Client: What stands out at this site on the target, an ABM domain-containing protein from a Solirubrobacterales bacterium?

Consultant: A phenylalanine on a helix, offering a flat, greasy ring with leucines, valines and prolines around it. Every structure and binding effect I describe is computed, and none is measured at the bench.

Client: The target sequence is: MAVGLRIKFEGGTQEQYDALHSHMGVDQNPPQGLIFHSAGPIEGGWGVIDFWQSREAFDRFVQSRLQPALQELGDRTMQTPPDVREFPVHNITKP

The starting nanobody is: EVQLVESGGGLVQAGGSLRLSCVASGILILFSEIAWYRQPPGNERDWVATIFWIKTDYADSVKGRFTVSRDNAKNTLYLQMNSLEPEDTATYYCWDEVRKIWGQGTLVTVSS

Predicted starting complex, target first:
């Protein structure tokens, strides 16, 4: 079942996000199972809204691509873990 | 449901090494603040080390000898213990700081 994720990086900055995003090469090599990724500033930090084909696809991305990138970047990326809130996707309308 | 299960304890000679495992289920360890604690026989539980996101921290008594690490593919936290001393004898637990959940523990005995 497709899932939506509301993600907040408390205290996160554009520079920290850009370092992580470009290091993983997400635009050039989108993760398997990613439907849509969006990111921008929010009150108190940095926000991400994602849609994935399944929660398992997101978990595989976290384990195989995100965590190694965090280890390599160290203090050049977000310094606190995200608050991740999941909802089941009932409907997606595309223009 | 969240569970933490420790393993890898045993009997080891002073100066030896041992690696403990803490397998998590119901959470992703990368997003969790997880700590190792130990309880020497007849004593209270003492903090050993914490891993939180990309940061690690250690008790002074174990710095330079113990190392925490993660294998996110296995959702497992490790405690590598080197240069073990008899004073390191304890039951070792992993602890989820947010959910206030202990594992069942694994016994480490260091003989002189």
């Amino acid at each position: 079942m497709a899932v939506g994720l509301r993600i907040k990086f408390e205290g996160g900055t554009q520079e920290q996000y850009d370092a992580l995003h470009s290091h993983m090469g997400v635009d050039q090599n989108p993760p398997q199972g990613l439907i849509f990724h969006s990111a921008g500033p929010i009150e108190g930090g940095w926000g991400v809204i994602d849609f994935w084909q399944s929660r398992e696809a997101f978990d595989r991305f976290v384990q195989s691509r995100l965590q190694p990138a965090l280890q390599e970047l160290g203090d050049r990326t977000m310094q606190t873990p995200p608050d991740v809130r999941e909802f089941p996707v009932h409907n997606i309308t595309k223009p | 449901e969240v569970q933490l299960v420790e393993s890898g304890g045993g009997l080891v000679q002073a100066g030896g090494s041992l690696r403990l495992s803490c397998v998590a289920s119901g959470i992703l360890i990368l997003f969790s603040e997880i700590a190792w604690y130990r309880q020497p026989p007849g004593n209270e539980r003492d903090w050993v080390a914490t891993i939180f996101w990309i940061k690690t921290d250690y008790a002074d008594s174990v710095k330079g000898r113990f190392t925490v690490s993660r294998d996110n593919a296995k959702n497992t936290l490790y405690l590598q213990m080197n240069s073990l001393e008899p004073e390191d004898t304890a039951t070792y637990y992993c602890w989820d700081e947010v959910r206030k959940i202990w594992g069942q523990g694994t016994l480490v005995t260091v003989s002189s």

Numbering runs sequentially along each chain, with no antibody scheme, and substitutions are always in the binder. I begin with F31V/W53N. What do the original residues touch?

Consultant: F31 in CDR1 rests on that phenylalanine, the target's F58, plus L66, P82 and V84. W53 in CDR2 covers target F9, L70 and Q79 through P82, and hydrogen-bonds to the M78 backbone. The mutant scores below the start, with no reliable pose. Shrinking both rings probably sacrifices too much buried surface.

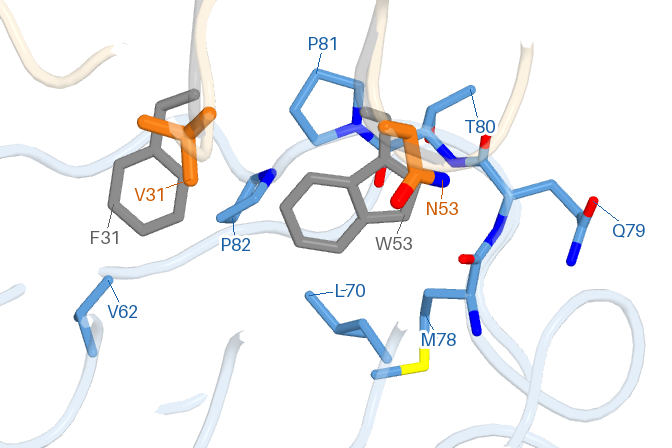
F31V/W53N is overlaid on the earlier pose near target V62, L70 and P82, with old side chains gray, new ones orange and target residues blue. The close-ups each come from a single predicted structure, whose polar contacts are dashed; the discussion ignores those that don't recur across predictions.

Client: What about F31Y alone, at the same hydrophobic patch?

Consultant: Predicted affinity is lower, and the binding mode becomes uncertain. Tyrosine adds only a hydroxyl, so this spot may lack the room or the polar partner it needs.

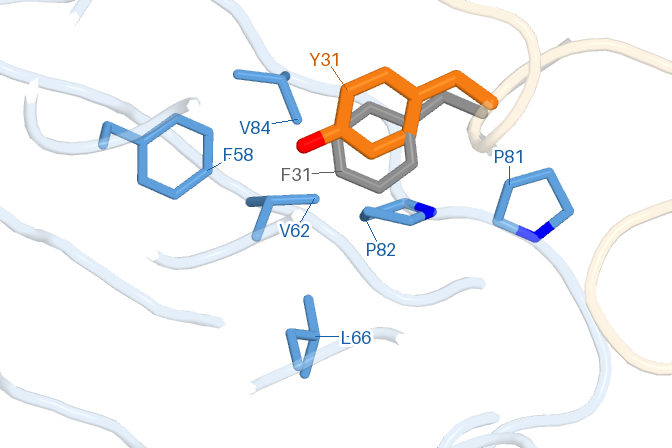
F31Y is shown with target F58, L66, P82 and V84.

Client: And W53I, replacing the ring that spans target L70 and the proline-rich loop?

Consultant: It comes out behind in the prediction, without a dependable pose. Isoleucine is hydrophobic too, but likely cannot supply the broad face that lies well against prolines.

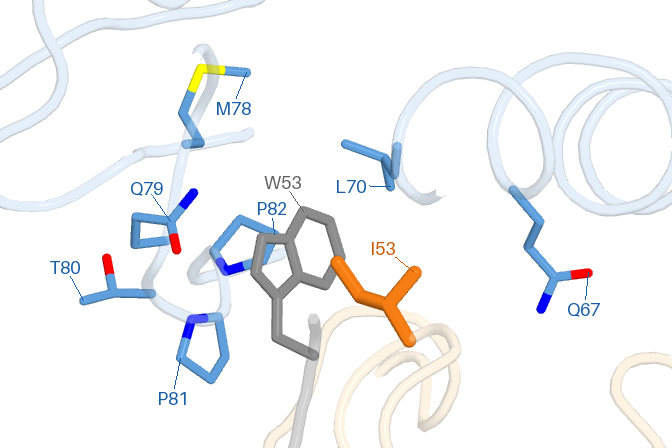
W53I is shown with target L70, M78, P81 and P82.

Client: How does F52K/I54P fare?

Consultant: In CDR2, F52 touches target P81, and I54 touches L70 and G74. The predicted effect is negative, and placement is unclear. Lysine brings charge to a nonpolar contact and proline restricts the backbone; either could be responsible.

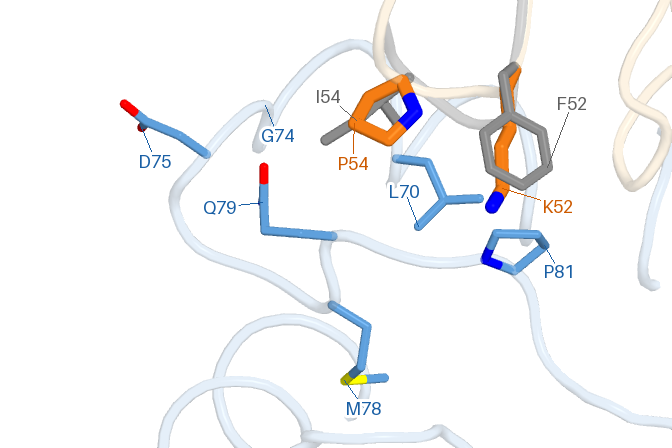
F52K/I54P is overlaid on the earlier pose near target L70, G74 and P81.

Client: What happens with L28F/L30F in CDR1?

Consultant: L28 only grazes target R55 and D59, while L30 contacts V62. This mutant scores far above the start and becomes the best design so far. F28 now lies against target R55, F58, V84 and E86, and F30 reaches V62, L66, Q67 and L70. The larger rings appear to fill space the leucines leave empty, though their shares cannot be separated. New hydrogen bonds also join the binder's I27 backbone to target R55, and binder framework residues R70 and N72 to target Q67 and Q63, respectively.

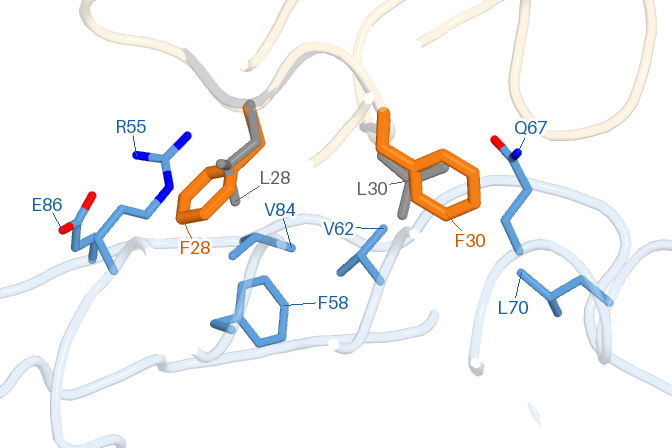
L28F/L30F is shown with the old binder overlaid on the new pose, near target R55, F58, V62 and L70.

Client: Building on that, what about F30K/F31R?

Consultant: F30 lies along the target helix from V62 to L70, and F31 sits on F58, P81, P82 and V84. Predicted affinity is much lower, and no convincing complex emerges. Burying two positive charges against largely nonpolar surface would mean stripping away their water for little return.

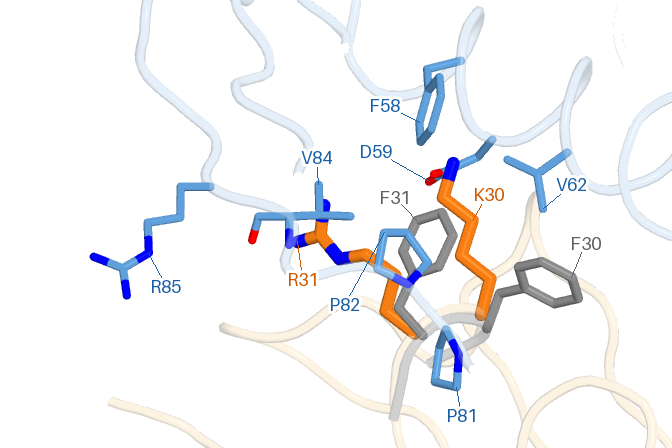
F30K/F31R is overlaid on the earlier pose near target F58, V62 and P82.

Client: And F31I/W53R?

Consultant: These are the rings on target F58 and on the loop around P81. The mutant falls far behind in the prediction, with its position unresolved. Isoleucine stays greasy and arginine stays large, but presumably the pair cannot reproduce the fit of two aromatics.

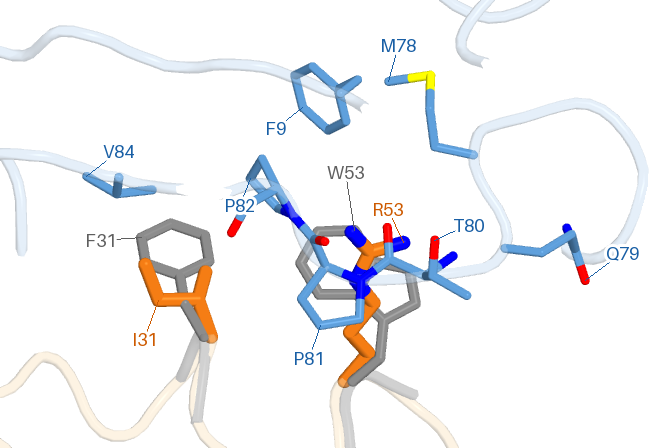
F31I/W53R is overlaid on the earlier pose near target M78, P81, P82 and V84.

Client: What does F28L/I54G do?

Consultant: F28 touches target R55, F58, V84 and E86, and I54 now meets L70 and Q71. The predicted effect is strongly negative. L28 keeps only R55, and G54 hardly reaches the helix. The binder's I27 and N72 each lose a hydrogen bond, while its K55 and R70 each gain one. Thinner packing at both ends of the site likely outweighs those gains.

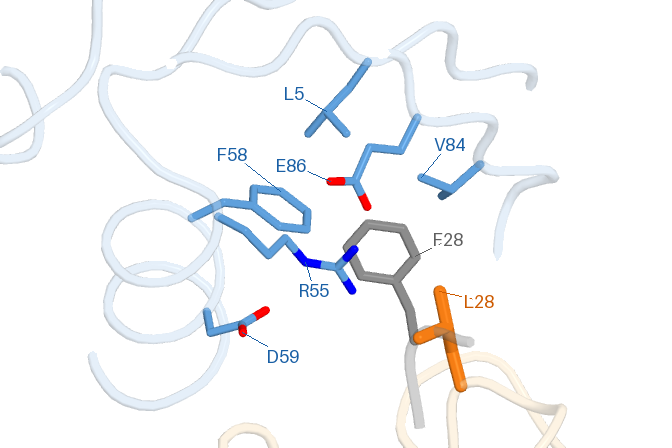
The F28L substitution is shown with target R55, F58, V84 and E86.

Client: Suppose I make F28H/V98D.

Consultant: F28 has those same four partners, while V98 in CDR3 has no persistent target contact. It scores below the best design so far. H28 retains target R55 and F58 but loses V84 and E86, and D98 makes no lasting contact. The smaller, more polar ring is the likelier cause, although the pairing leaves that open.

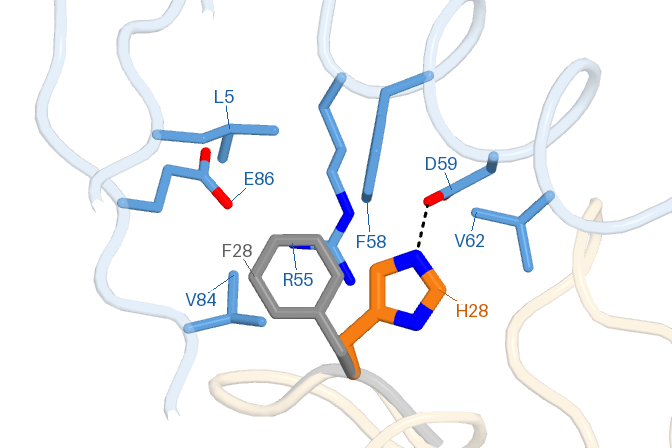
The F28H substitution is shown with target R55, F58, V84 and E86.

Client: What about I54L, where isoleucine meets target L70 and Q71?

Consultant: Predicted affinity is higher, so L54 is carried forward. It touches the same two residues, and binder F30 actually loses target L66, so the contacts do not explain the gain. Leucine branches farther from the backbone and may simply sit more comfortably.

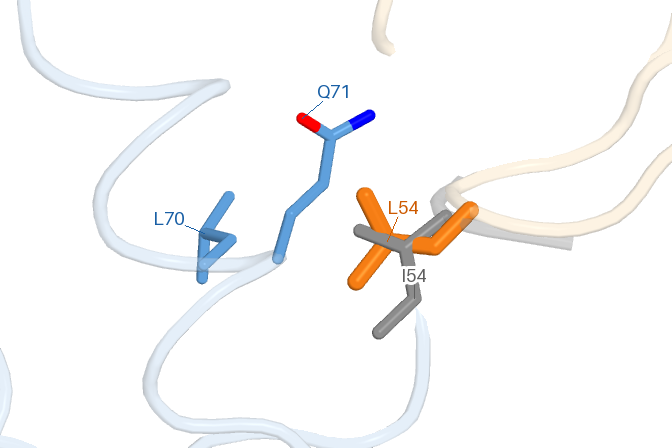
I54L is shown with target L70 and Q71.

Client: How about F28D/F31Y?

Consultant: Both binder rings contact target F58 and V84, with F28 also reaching R55 and E86. The mutant scores far below the best design so far and lacks a credible pose. Aspartate might pair with R55, but it gives up the ring and brings negative charge near E86. F31Y is already unfavorable alone in the starting design.

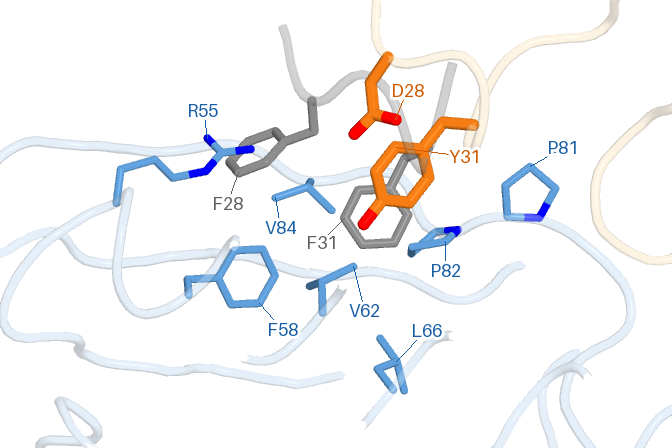
F28D/F31Y is shown with target R55, F58, L66 and V84.

Client: And F28I/F30Y?

Consultant: F28 covers the target's R55 and F58 area, while F30 touches V62, Q67 and L70. The predicted effect is large and negative, with no trustworthy binding mode. Isoleucine may fall short where the ring reaches, or the tyrosine hydroxyl may crowd the helix.

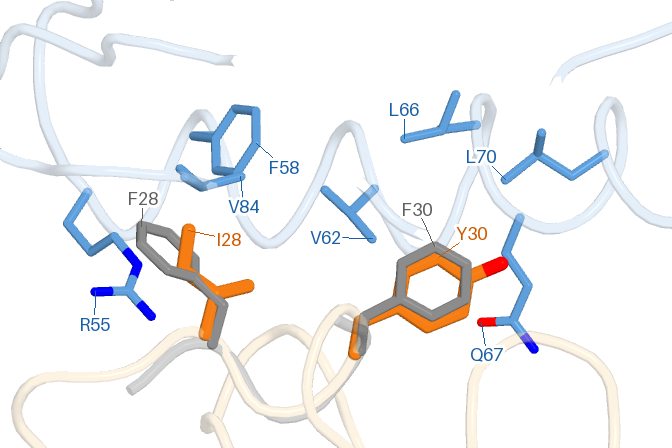
F28I/F30Y is shown with target R55, F58, V62 and L70.

Client: What does L54P do to the contact with target L70 and Q71?

Consultant: It comes out far behind in the prediction, and the pose is uncertain. Proline shortens the side chain and removes a backbone NH, possibly distorting the loop that also holds the binder's W53.

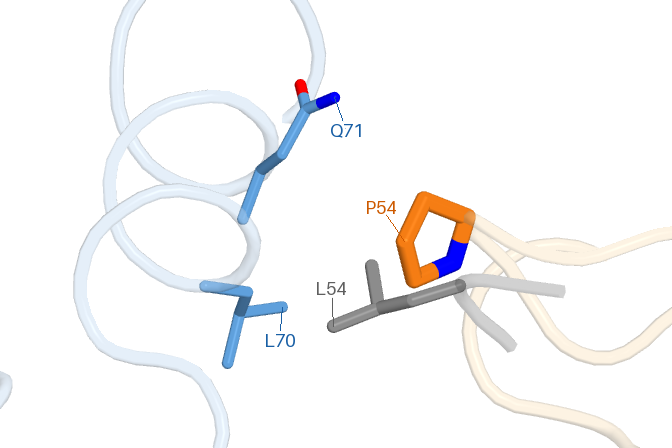
L54P is shown with target L70 and Q71.

Client: What about I34L/V98D?

Consultant: Neither I34 in CDR1 nor V98 touches the target consistently. The predicted effect is positive, and both substitutions join the best design so far. The new residues also stay off the interface, although binder F30 regains target L66. An indirect shift in loop position is conceivable, but the contacts offer no clear explanation, and neither substitution can take the credit alone.

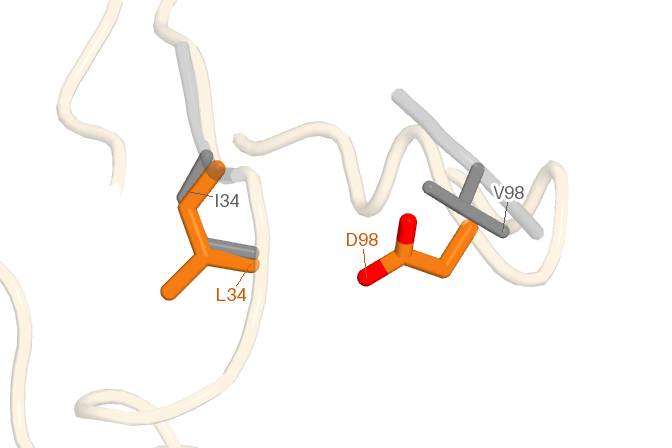
I34L/V98D is shown, with no target residue near enough to draw.

Client: And I27V/L54N on that background?

Consultant: I27 in CDR1 hydrogen-bonds through its backbone to target R55, and L54 leans on L70 and Q71. Predicted affinity is far lower. V27 preserves its bond. N54 still touches target L70 and bonds to its backbone, but loses Q71, while binder F31 loses target L66. The new bond may not repay the lost hydrophobic packing, though V27 could contribute to the drop.

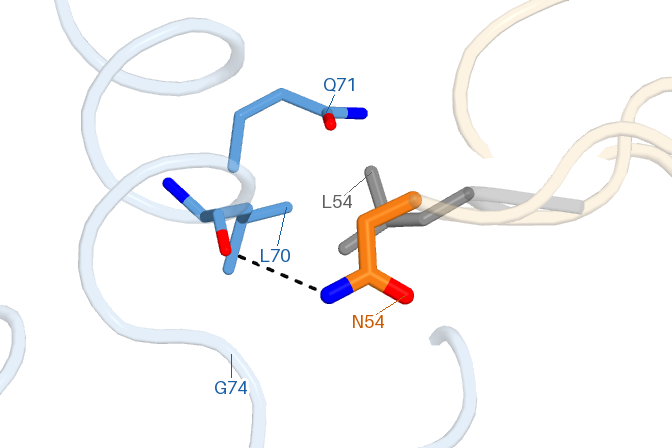
The L54N substitution is shown with target L70, Q71 and G74.

Client: How does F52M/W53F compare?

Consultant: F52 touches target P81, while W53 covers L70 and Q79 through P82 and bonds to the M78 backbone. The prediction is about level, so the design stays as it is. M52 keeps P81, and F53 keeps the packing without the hydrogen bond. Binder F30 and L54 lose target L66 and Q71, respectively. This suggests the aromatic face at 53 matters more than its bond.

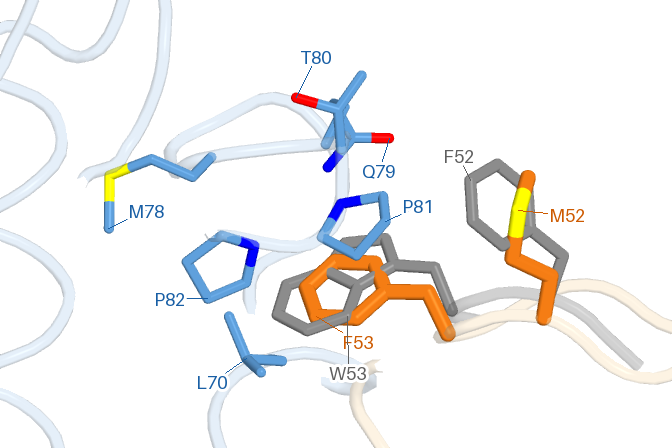
F52M/W53F is shown with target L70, M78, P81 and P82.

Client: What about I27T/F31W?

Consultant: I27 supplies the backbone bond to target R55, and F31 nestles among F58, L66, P82 and V84. The mutant scores far below the best design so far, with no settled pose. Tryptophan may be too bulky for a spot that also disfavors tyrosine, but threonine's part is unknown.

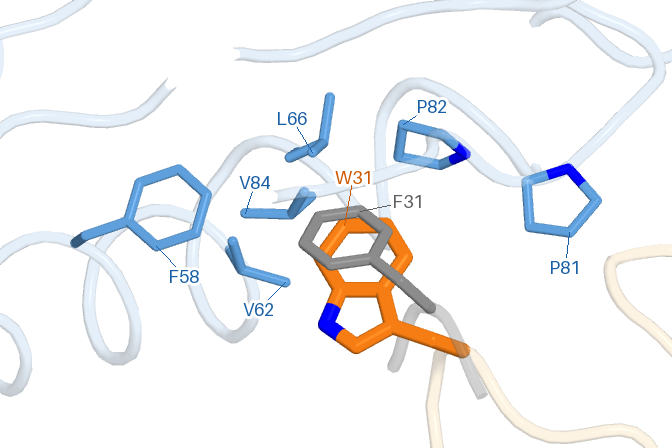
The F31W substitution is shown with target F58, L66, P82 and V84.

Client: And F28L/F30W?

Consultant: F28 contacts target L5, R55, F58, V84 and E86, and F30 contacts V62, L66, Q67 and L70. Predicted affinity is much lower, and the complex is poorly defined. Leucine probably underfills one spot, while tryptophan may overfill the other.

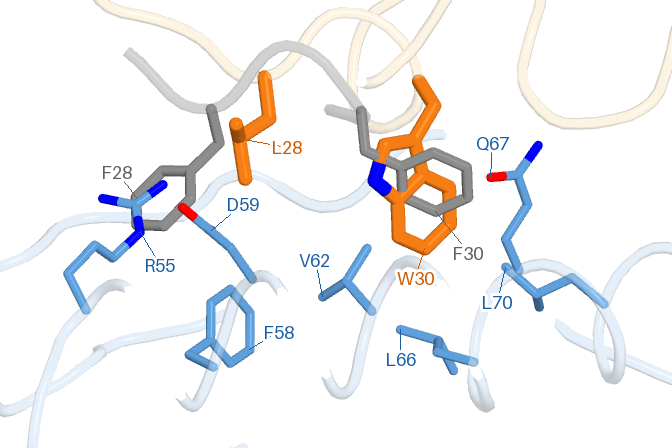
F28L/F30W is shown with target R55, F58, V62 and L66.

Client: Which design is best overall?

Consultant: The one carrying L28F/L30F/I34L/I54L/V98D. Its predicted affinity is far higher than that of the start, and its interface is modelled with confidence.

Its sequence is: EVQLVESGGGLVQAGGSLRLSCVASGIFIFFSELAWYRQPPGNERDWVATIFWLKTDYADSVKGRFTVSRDNAKNTLYLQMNSLEPEDTATYYCWDEDRKIWGQGTLVTVSS

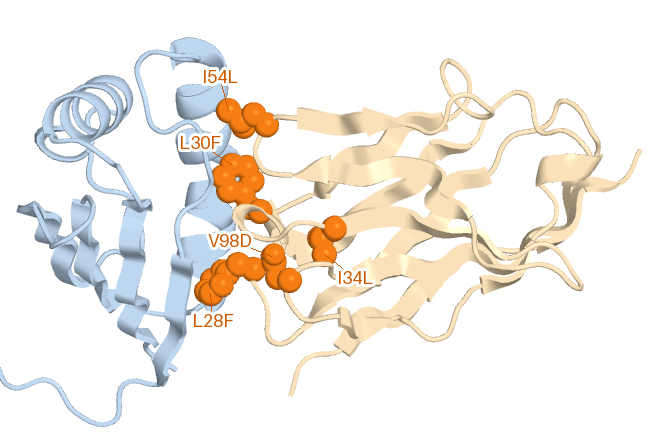
The final complex shows the target in pale blue, the binder in pale orange and side chains that differ from the start as orange spheres.

Client: So what does this target want from a binder?

Consultant: The predictions favor three phenylalanines in CDR1: F28 against target R55, F58 and V84, F30 along the helix from V62 to L70, and F31 between F58, L66 and P82. In CDR2 they favor an aromatic at 53 over the target's proline-rich loop, a nonpolar residue at 52 beside P81, and leucine at 54 against L70 and Q71. Hydrogen bonds edge this core, from the binder's I27 backbone to target R55 and from binder N72 to target Q63 and Q67.

They disfavor tyrosine at 31, isoleucine at 53 and proline at 54. Mutants that put charges in the core, shrink 28 or enlarge the rings at 30 or 31 also fall behind, though most of that evidence comes from paired substitutions. Close-fitting hydrophobic shape appears to count for more here than an extra hydrogen bond.